# A nanobody against a lamprey cystatin-B-like protein

The target is a cystatin-B-like protein from lampreys (Petromyzontidae), and the site spans a helix, the neighbouring strands and several loops.

Target sequence: MLCGGTHKVQTATADIQKIAEEMKSHAEEKTGKKFTVFEAKTFTTQVVAGTNYFIKVHVGNEEYIHLRVYEPLPHTNQKRSLHSVEHPKQLGDELKYFG

Starting nanobody (VHH): QVQLAESGGGLVQPGGSLRLSCSASGGFSGFRFIGWYRQAPGKQRELVASIYKYGDGATNYADSVKGRFTISRDNVEKRVYLEMNNLKPEDTAVYYCNAADIDGNYWGQGTQVTVSS

The two are predicted to dock like this:
């Protein structure tokens, strides 16, 4: 069993915004909401067989959600997937591992 | 088009050392994942060592190579290295450089490492 904590929280990059946008429709399905604002703010990662991304996304009206996105190792040629969403969240809610 | 090229393979005796190098035509700054894989005849390609951009410089190693192999990156020379020490016959394989950006997954052509007395 891989026992790794998350790395330090970092400011979202253009690449992280792209990952968030890939997951937007899935996040809408899981939350039952439609988002006209979907801006990644911060993220952290956890190394597994692949990578888990935990991304804080601003969704408007001072509301946030946290995404957990799994990215398989590149050699598998598998796509990223949205594992789970925590909602609603606030700006000050700590970004960390969730199941 | 991203092009990766490996070098530094060869024939070495057990217990010896080699340093593999991988170059990328545009450097490595755009990749979130950089790894070394190997494939022995008749076996599946396996991840040997990796660097992840967002992991605070964290490196990952296959259990079979921990303590013997070291992956590193030189941003000035635009190269990624695999330092291989205390080589064993079981390390004999073609070694591949792999890099992934947000949209693509790229492989080199491979370099042969043979560990034999």
């Amino acid at each position: 069993m891989l026992c790794g904590g998350t790395h330090k929280v970092q400011t979202a990059t253009a690449d992280i915004q792209k990952i968030a946008e890939e997951m937007k429709s899935h996040a809408e399905e899981k939350t039952g909401k439609k988002f006209t604002v979907f801006e990644a703010k911060t993220f952290t990662t956890q190394v597994v067989a692949g990578t888990n991304y935990f991304i804080k996304v601003h969704v408007g009206n001072e509301e946030y959600i946290h995404l957990r996105v799994y990215e398989p190792l590149p050699h598998t040629n598998q796509k990223r997937s949205l594992h789970s969403v925590e909602h609603p969240k606030q700006l000050g809610d700590e970004l960390k591992y969730f199941g | 088009q991203v092009q990766l090229a490996e070098s530094g393979g060869g024939l070495v005796q057990p217990g010896g050392s080699l340093r593999l190098s991988c170059s990328a035509s545009g450097g490595f700054s755009g990749f979130r994942f950089i790894g070394w894989y190997r494939q022995a005849p008749g076996k599946q390609r396996e991840l040997v060592a990796s660097i992840y951009k967002y992991g605070d410089g964290a490196t990952n190693y296959a259990d079979s190579v921990k303590g013997r192999f070291t992956i590193s990156r030189d941003n000035v020379e635009k190269r990624v290295y695999l330092e291989m020490n205390n080589l064993k016959p079981e390390d004999t394989a073609v070694y591949y450089c792999n890099a992934a950006d947000i949209d693509g997954n790229y492989w080199g052509q491979g370099t042969q490492v043979t560990v034999s007395s």

Nothing here is measured in a lab: the structures and the effects on binding are all computed. Numbering runs sequentially along each chain rather than following an antibody scheme. Each round makes replacements in the nanobody's best version so far, called the parent sequence.

## The three CDRs and their neighbours

Round 1 pairs Y52R with D56E in CDR2. Y52 rests against target T51 and Y53 and hydrogen-bonds to the latter, while D56 only grazes target H7 and K8. In short, predicted binding goes up, and both replacements enter the parent sequence. R52 lies against target V47 and hydrogen-bonds to T51 and the G50 backbone, while E56 just brushes K8. Arginine's reach and hydrogen-bond donors may suit that loop, but the two replacements cannot be credited separately.

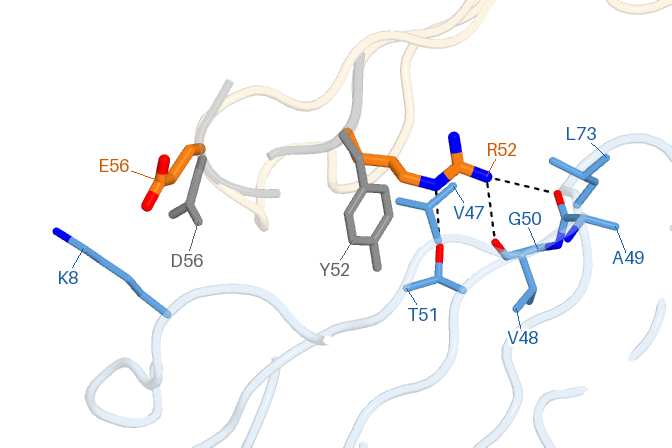
Y52R and D56E near target K8 and V47 to T51, with old side chains gray, new ones orange and target residues blue. Only one of the repeated predictions is pictured each time, with dashes for its possible hydrogen bonds; the text counts only contacts that most of the models share.

Round 2 tries N98P in CDR3, where the asparagine hardly meets target P74. Checked in silico, it looks like a wash, so N98 stays. Proline is just as peripheral, and new contacts from the nanobody's R32, including a salt bridge to target D15, bring no evident benefit.

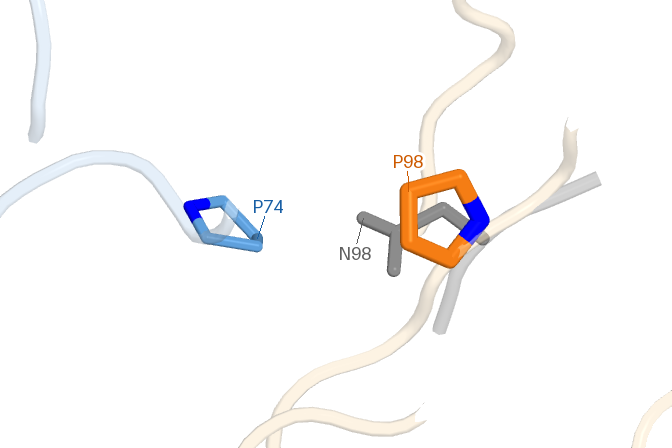
N98P beside target P74.

Round 3 makes G55A in CDR2, where glycine skims target H7, Q10 and T45. Compared with the parent sequence, the variant shows a gain in predicted affinity, and it is carried forward. A55 packs against target H7 and hydrogen-bonds to it through the backbone, while the nanobody's Y54 gains backbone hydrogen bonds to target Q10 and T45. The methyl group probably fills a small space and steadies the loop.

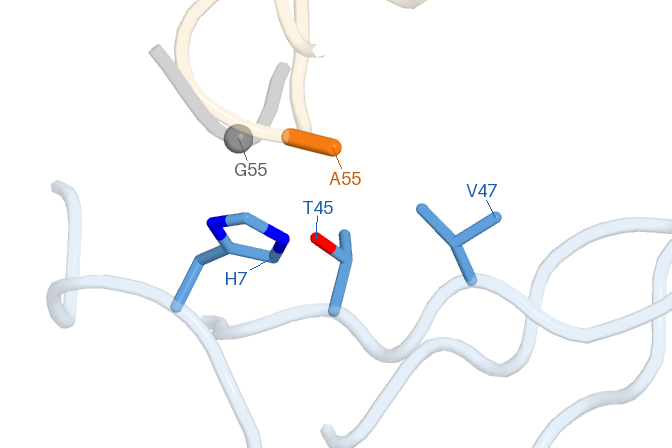
G55A with target H7, T45 and V47.

Round 4 is R32H in CDR1. R32 forms a salt bridge with target E71 but also sits near the positive target R80. The predicted direction for binding is upward, and H32 joins the parent sequence. Histidine still lies against E71, now with a hydrogen bond. Being mostly uncharged, it plausibly keeps that partner while easing repulsion from R80.

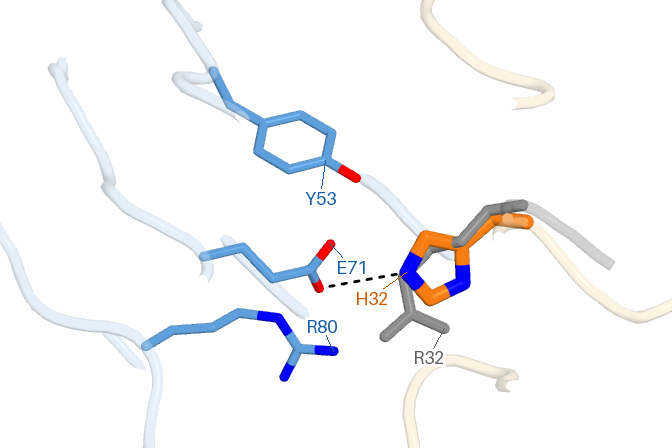
R32H with target Y53, E71 and R80.

## CDR3 at the helix and around P74

Round 5 tests I102V. The isoleucine nestles against D15, K18 and I19 of the target helix and against R80, to which it also makes a backbone hydrogen bond. In silico this looks like an even trade, and I102 is retained. Valine gives up the packing on R80 but keeps the rest, suggesting that a slightly smaller hydrophobic group is enough.

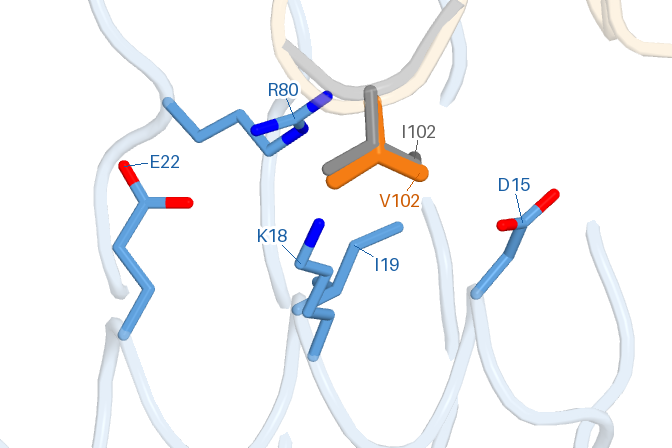
I102V with target D15, K18, I19, E22 and R80.

Round 6 makes N105G. N105 leans on target P74 and hydrogen-bonds to its backbone and to target N77. Against the parent sequence, predicted affinity is essentially unchanged, and the replacement is not adopted. Glycine has no lasting contact with the target, so these bonds seem to add little, perhaps because water serves those groups about as well.

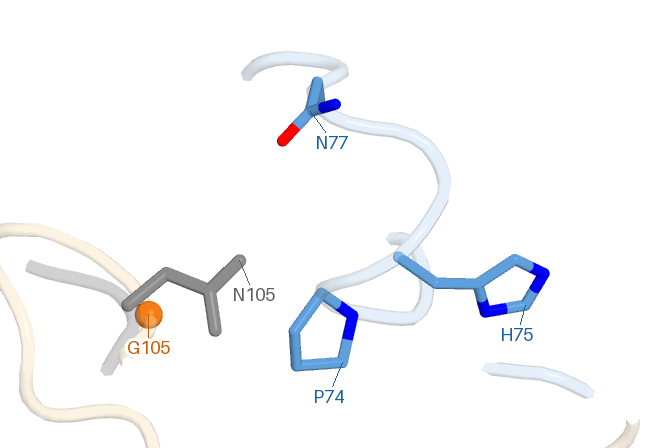
N105G with target P74, H75 and N77.

## CDR2 beside H7 and K8

Round 7 tries A55G, removing the methyl group that rests on target H7. The upshot is a steep fall in predicted binding, so A55 stays. Glycine makes only glancing contacts. The nanobody's R52 also loses its hydrogen bond to the target A49 backbone, and Y54 loses its bond to target Q10 and its packing on D15. As in round 3, alanine appears to organize its neighbours.

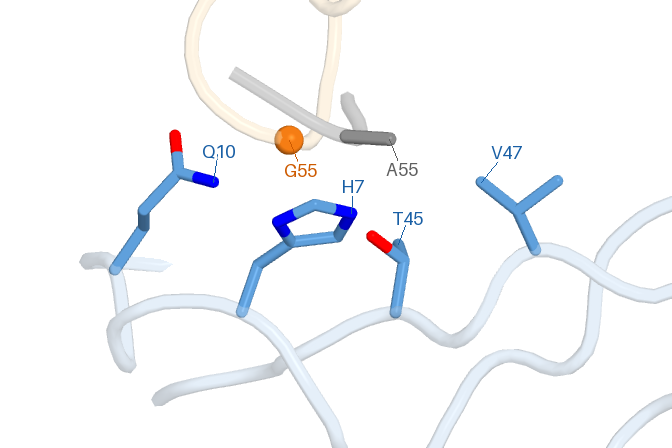
A55G with target H7, Q10, T45 and V47.

Round 8 is E56I. In the current parent sequence, E56 lies against target H7 and K8, hydrogen-bonding to H7 and the K8 backbone. Checked in silico, it looks like a downgrade and is set aside. Isoleucine merely brushes target H7 and Q10. Its side chain cannot form hydrogen bonds, which probably matters along this polar loop.

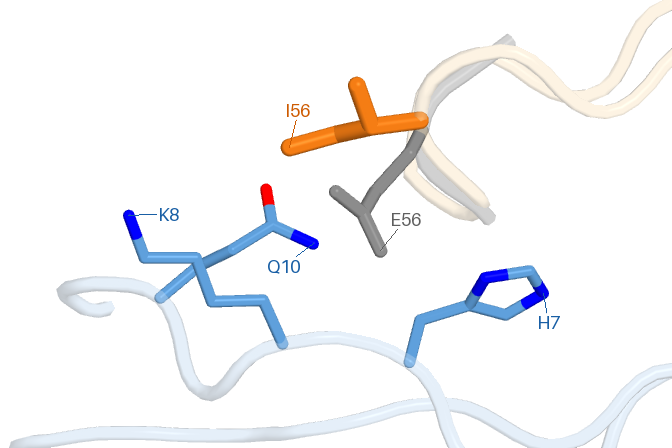
E56I with target H7, K8 and Q10.

## The L73–H75 patch and the helix

Round 9 combines F33L in CDR1 with D101H in CDR3. F33 covers target L73 and P74, while D101 scarcely reaches target R80. Relative to the parent sequence, the pair shows a large loss of predicted affinity, and neither is kept. L33 holds on to P74 alone, H101 remains marginal, and framework Y37 loses its hydrogen bond to target H75. Losing the aromatic ring is a plausible cause, though this round does not isolate it.

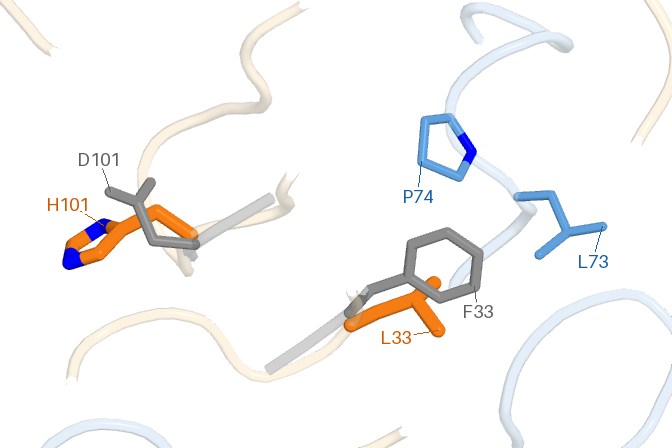
F33L and D101H with target L73 and P74.

Round 10 makes I102E, at the CDR3 residue lying across target D15, K18, I19 and R80. Predicted binding heads sharply downward, so I102 remains. Glutamate forms a salt bridge with K18, but it sits near the negative D15 and loses I19 and R80. Since valine is tolerated, the likely problem is a charge in a spot that favors hydrophobic packing.

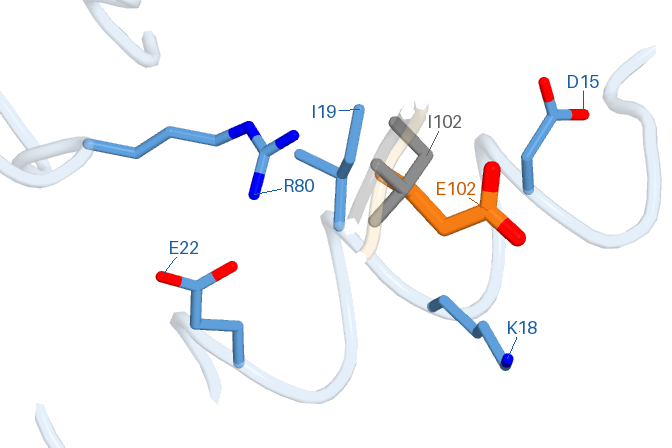
I102E with target D15, K18, I19, E22 and R80.

Round 11 tests F33V, again replacing the ring on target L73 and P74. In silico it looks like a major downgrade, and F33 stays. Valine reaches neither residue and only grazes target E71. The nanobody's Y37 and N105 also lose their hydrogen bonds to this region. Together with round 9, this suggests that the broad ring seats the surrounding interface as smaller aliphatic groups cannot.

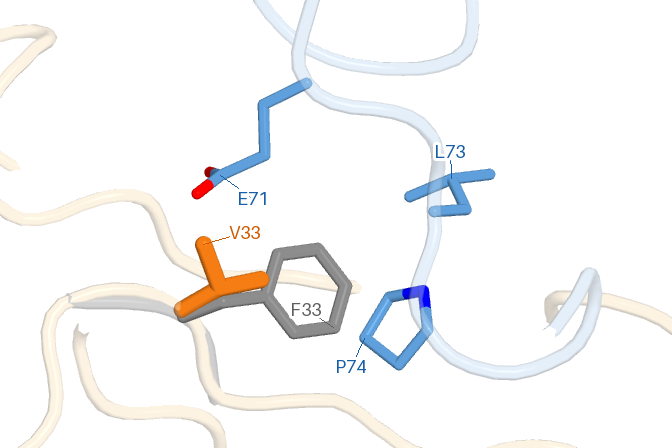
F33V with target E71, L73 and P74.

## CDR2 across the N-terminal segment and strands

Round 12 tries E56N, replacing the glutamate that hydrogen-bonds to target H7 and the K8 backbone. Compared with the parent sequence, predicted affinity drops, so E56 is retained. Asparagine, like isoleucine, makes only faint contact with target H7 and Q10. Polarity alone seems insufficient, and glutamate's length, charge or both probably count.

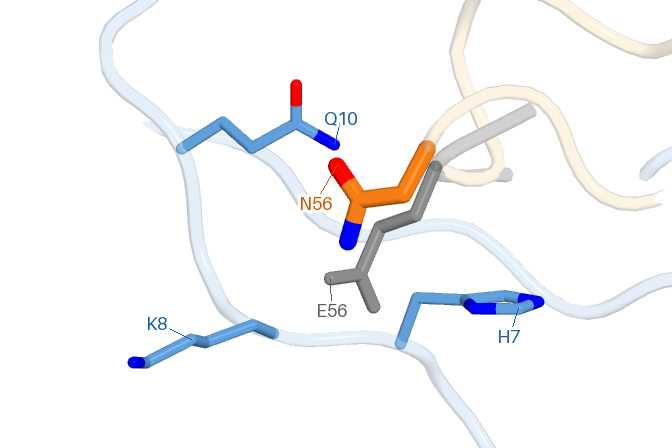
E56N with target H7, K8 and Q10.

Round 13 pairs A55Y with D103N in CDR3. A55 sits against target H7, and D103 forms a salt bridge with target K18. In summary, predicted binding goes far down, and both are discarded. Y55 spreads over target T6, H7 and V47 and hydrogen-bonds to the G5 backbone, while N103 keeps a hydrogen bond to K18. However, the nanobody's Y54 and E56 lose hydrogen bonds to target T13 and K8, respectively. The bulky ring may displace its neighbours, although D103N could contribute.

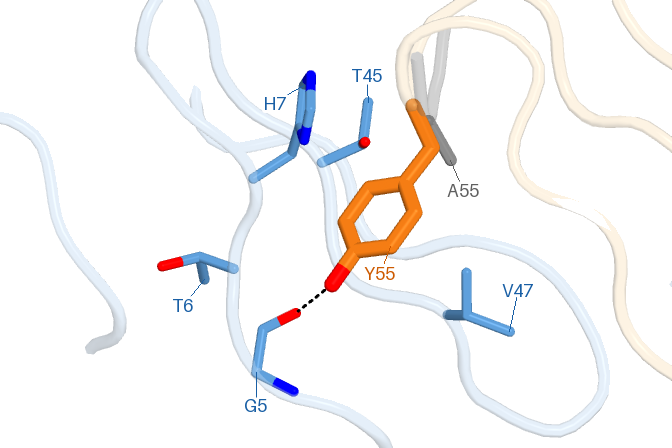
A55Y with target G5, T6, H7, T45 and V47.

Round 14 is Y54K. Y54 packs against target D15, F43 and Y53, hydrogen-bonds to T13 and D15, and engages Q10 and T45 through its backbone. Checked in silico, it looks like a severe downgrade, and Y54 stays. The variant has no reliably predicted binding position, so lysine's contacts cannot be described. Presumably a flexible, charged chain cannot replace a ring that supplies both packing and a hydroxyl group.

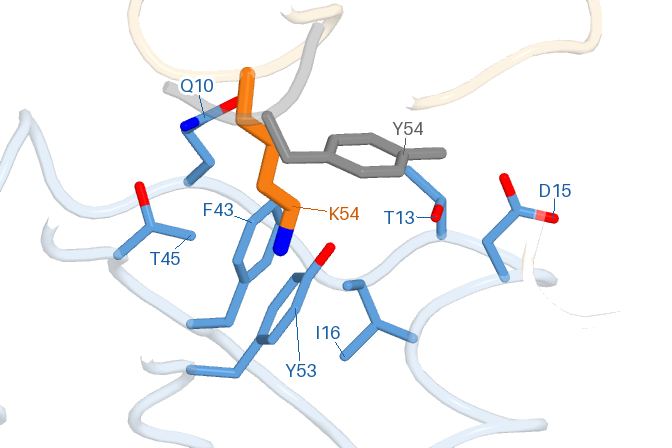
Y54K overlaid on the parent sequence's pose, with target Q10, T13, D15, I16, F43, T45 and Y53.

Round 15 makes A58H in CDR2, where alanine is only just in reach of target H7. Against the parent sequence, the variant loses predicted affinity and is not carried forward. Histidine adds packing on target H7 and V47, so the contacts do not explain the decline.

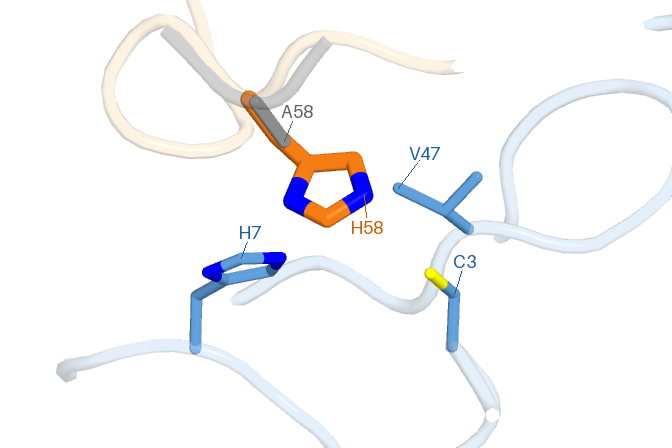
A58H with target C3, H7 and V47.

## CDR3 near K18 and R80, and CDR2 near T51

Round 16 tests D103Q, replacing the salt-bridge partner of target K18. Predicted binding moves in neither direction to speak of, and D103 stays. Glutamine barely meets K18, so the salt bridge appears dispensable. That points toward A55Y as the trouble in round 13, though asparagine itself is not tested alone.

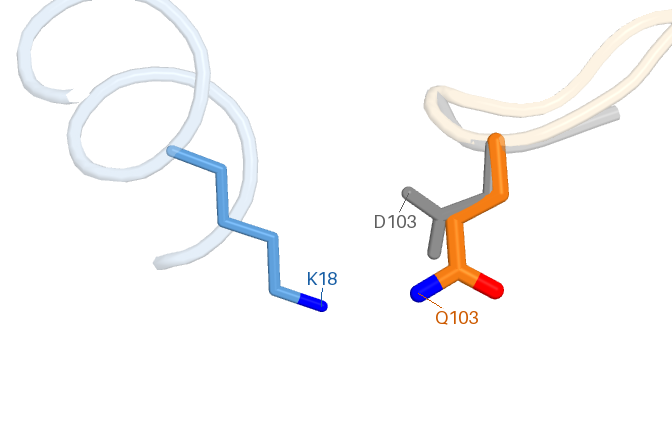
D103Q beside target K18.

Round 17 combines R52Y with A55G. R52 lies on target V47 and hydrogen-bonds to T51 and the A49 backbone, while A55 rests on target H7. In silico the pair looks like a large downgrade, and neither is adopted. Y52 packs on target T51 and hydrogen-bonds to Y53, G55 hardly contacts H7, and the nanobody's Y54 loses its bonds to target T13 and D15. A55G alone already causes a large predicted loss, so the effect of R52Y remains unresolved.

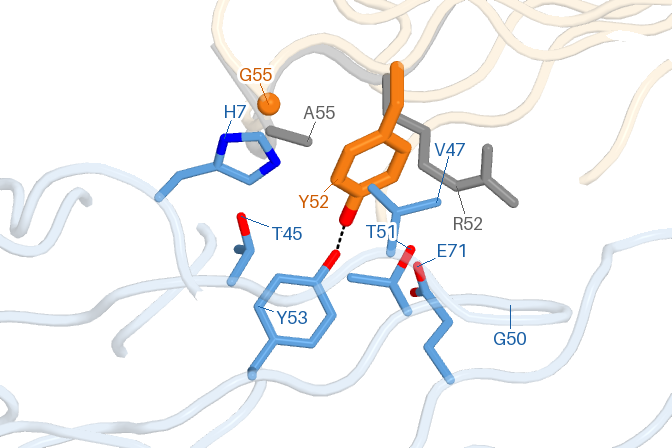
R52Y and A55G with target H7, T45, V47, G50, T51, Y53 and E71.

Round 18 pairs A100K with D101S in CDR3. A100 sits against target P74, and D101 lightly touches target R80. Compared with the parent sequence, predicted affinity rises, and both are kept. K100 still packs on P74, and the nanobody's N98 now does too, while N105 stops doing so. S101 has no consistent target contact. Lysine also brings positive charge near R80, so the contacts offer no clear explanation, and neither replacement can claim the gain alone.

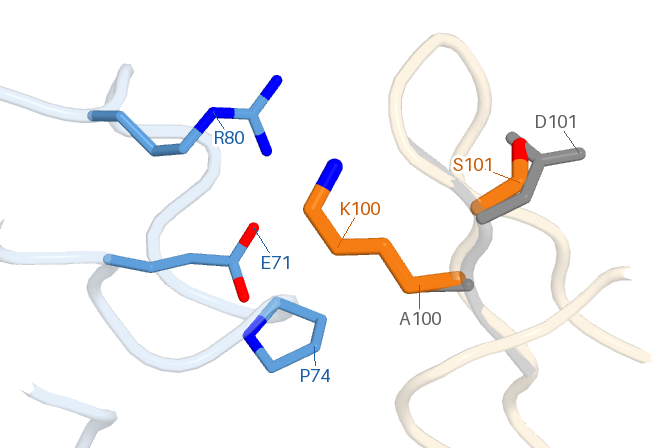
A100K and D101S with target E71, P74 and R80.

## The whole interface

The best design overall comes from round 18 and carries R32H, Y52R, G55A, D56E, A100K and D101S. Its modelled interface is confident, and it is predicted to bind far better than the starting nanobody.

Final sequence: QVQLAESGGGLVQPGGSLRLSCSASGGFSGFHFIGWYRQAPGKQRELVASIRKYAEGATNYADSVKGRFTISRDNVEKRVYLEMNNLKPEDTAVYYCNAKSIDGNYWGQGTQVTVSS

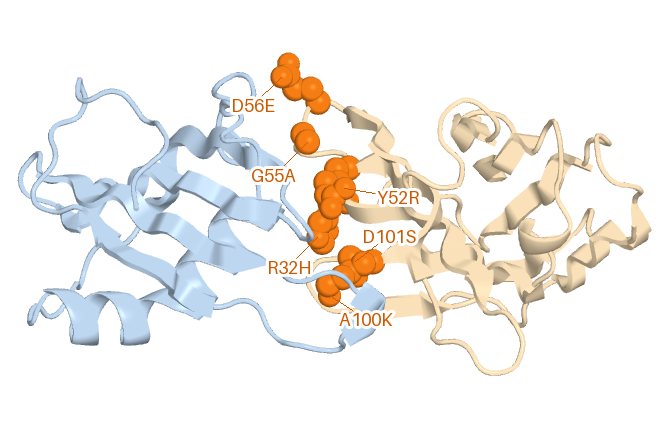
The final complex, with the target pale blue, the nanobody pale orange and side chains that differ from the start as orange spheres.

For this target, the predictions favor two aromatic anchors on the binder: Y54 among target T13, D15, F43 and Y53, and F33 over target L73 and P74. Framework Y37, L47 and W107, never varied here, complete the contact with target L73 and H75. Beside target H7 and K8, the preference is for a small alanine at 55 and a glutamate at 56. Position 102 suits isoleucine or valine against the target helix, and 32 does better with histidine than arginine next to target E71. R52, K100 and S101 belong to favorable pairs, but their individual value is unknown.

The predictions argue against replacing either aromatic anchor with the non-aromatic residues tried, against glycine and probably bulk at 55, and against isoleucine or asparagine at 56, histidine at 58 and negative charge at 102. Positions 98, 103 and 105 look more forgiving. Extra contacts do not guarantee better predicted binding, and preserving the surroundings of F33 and Y54 appears to be the better guide.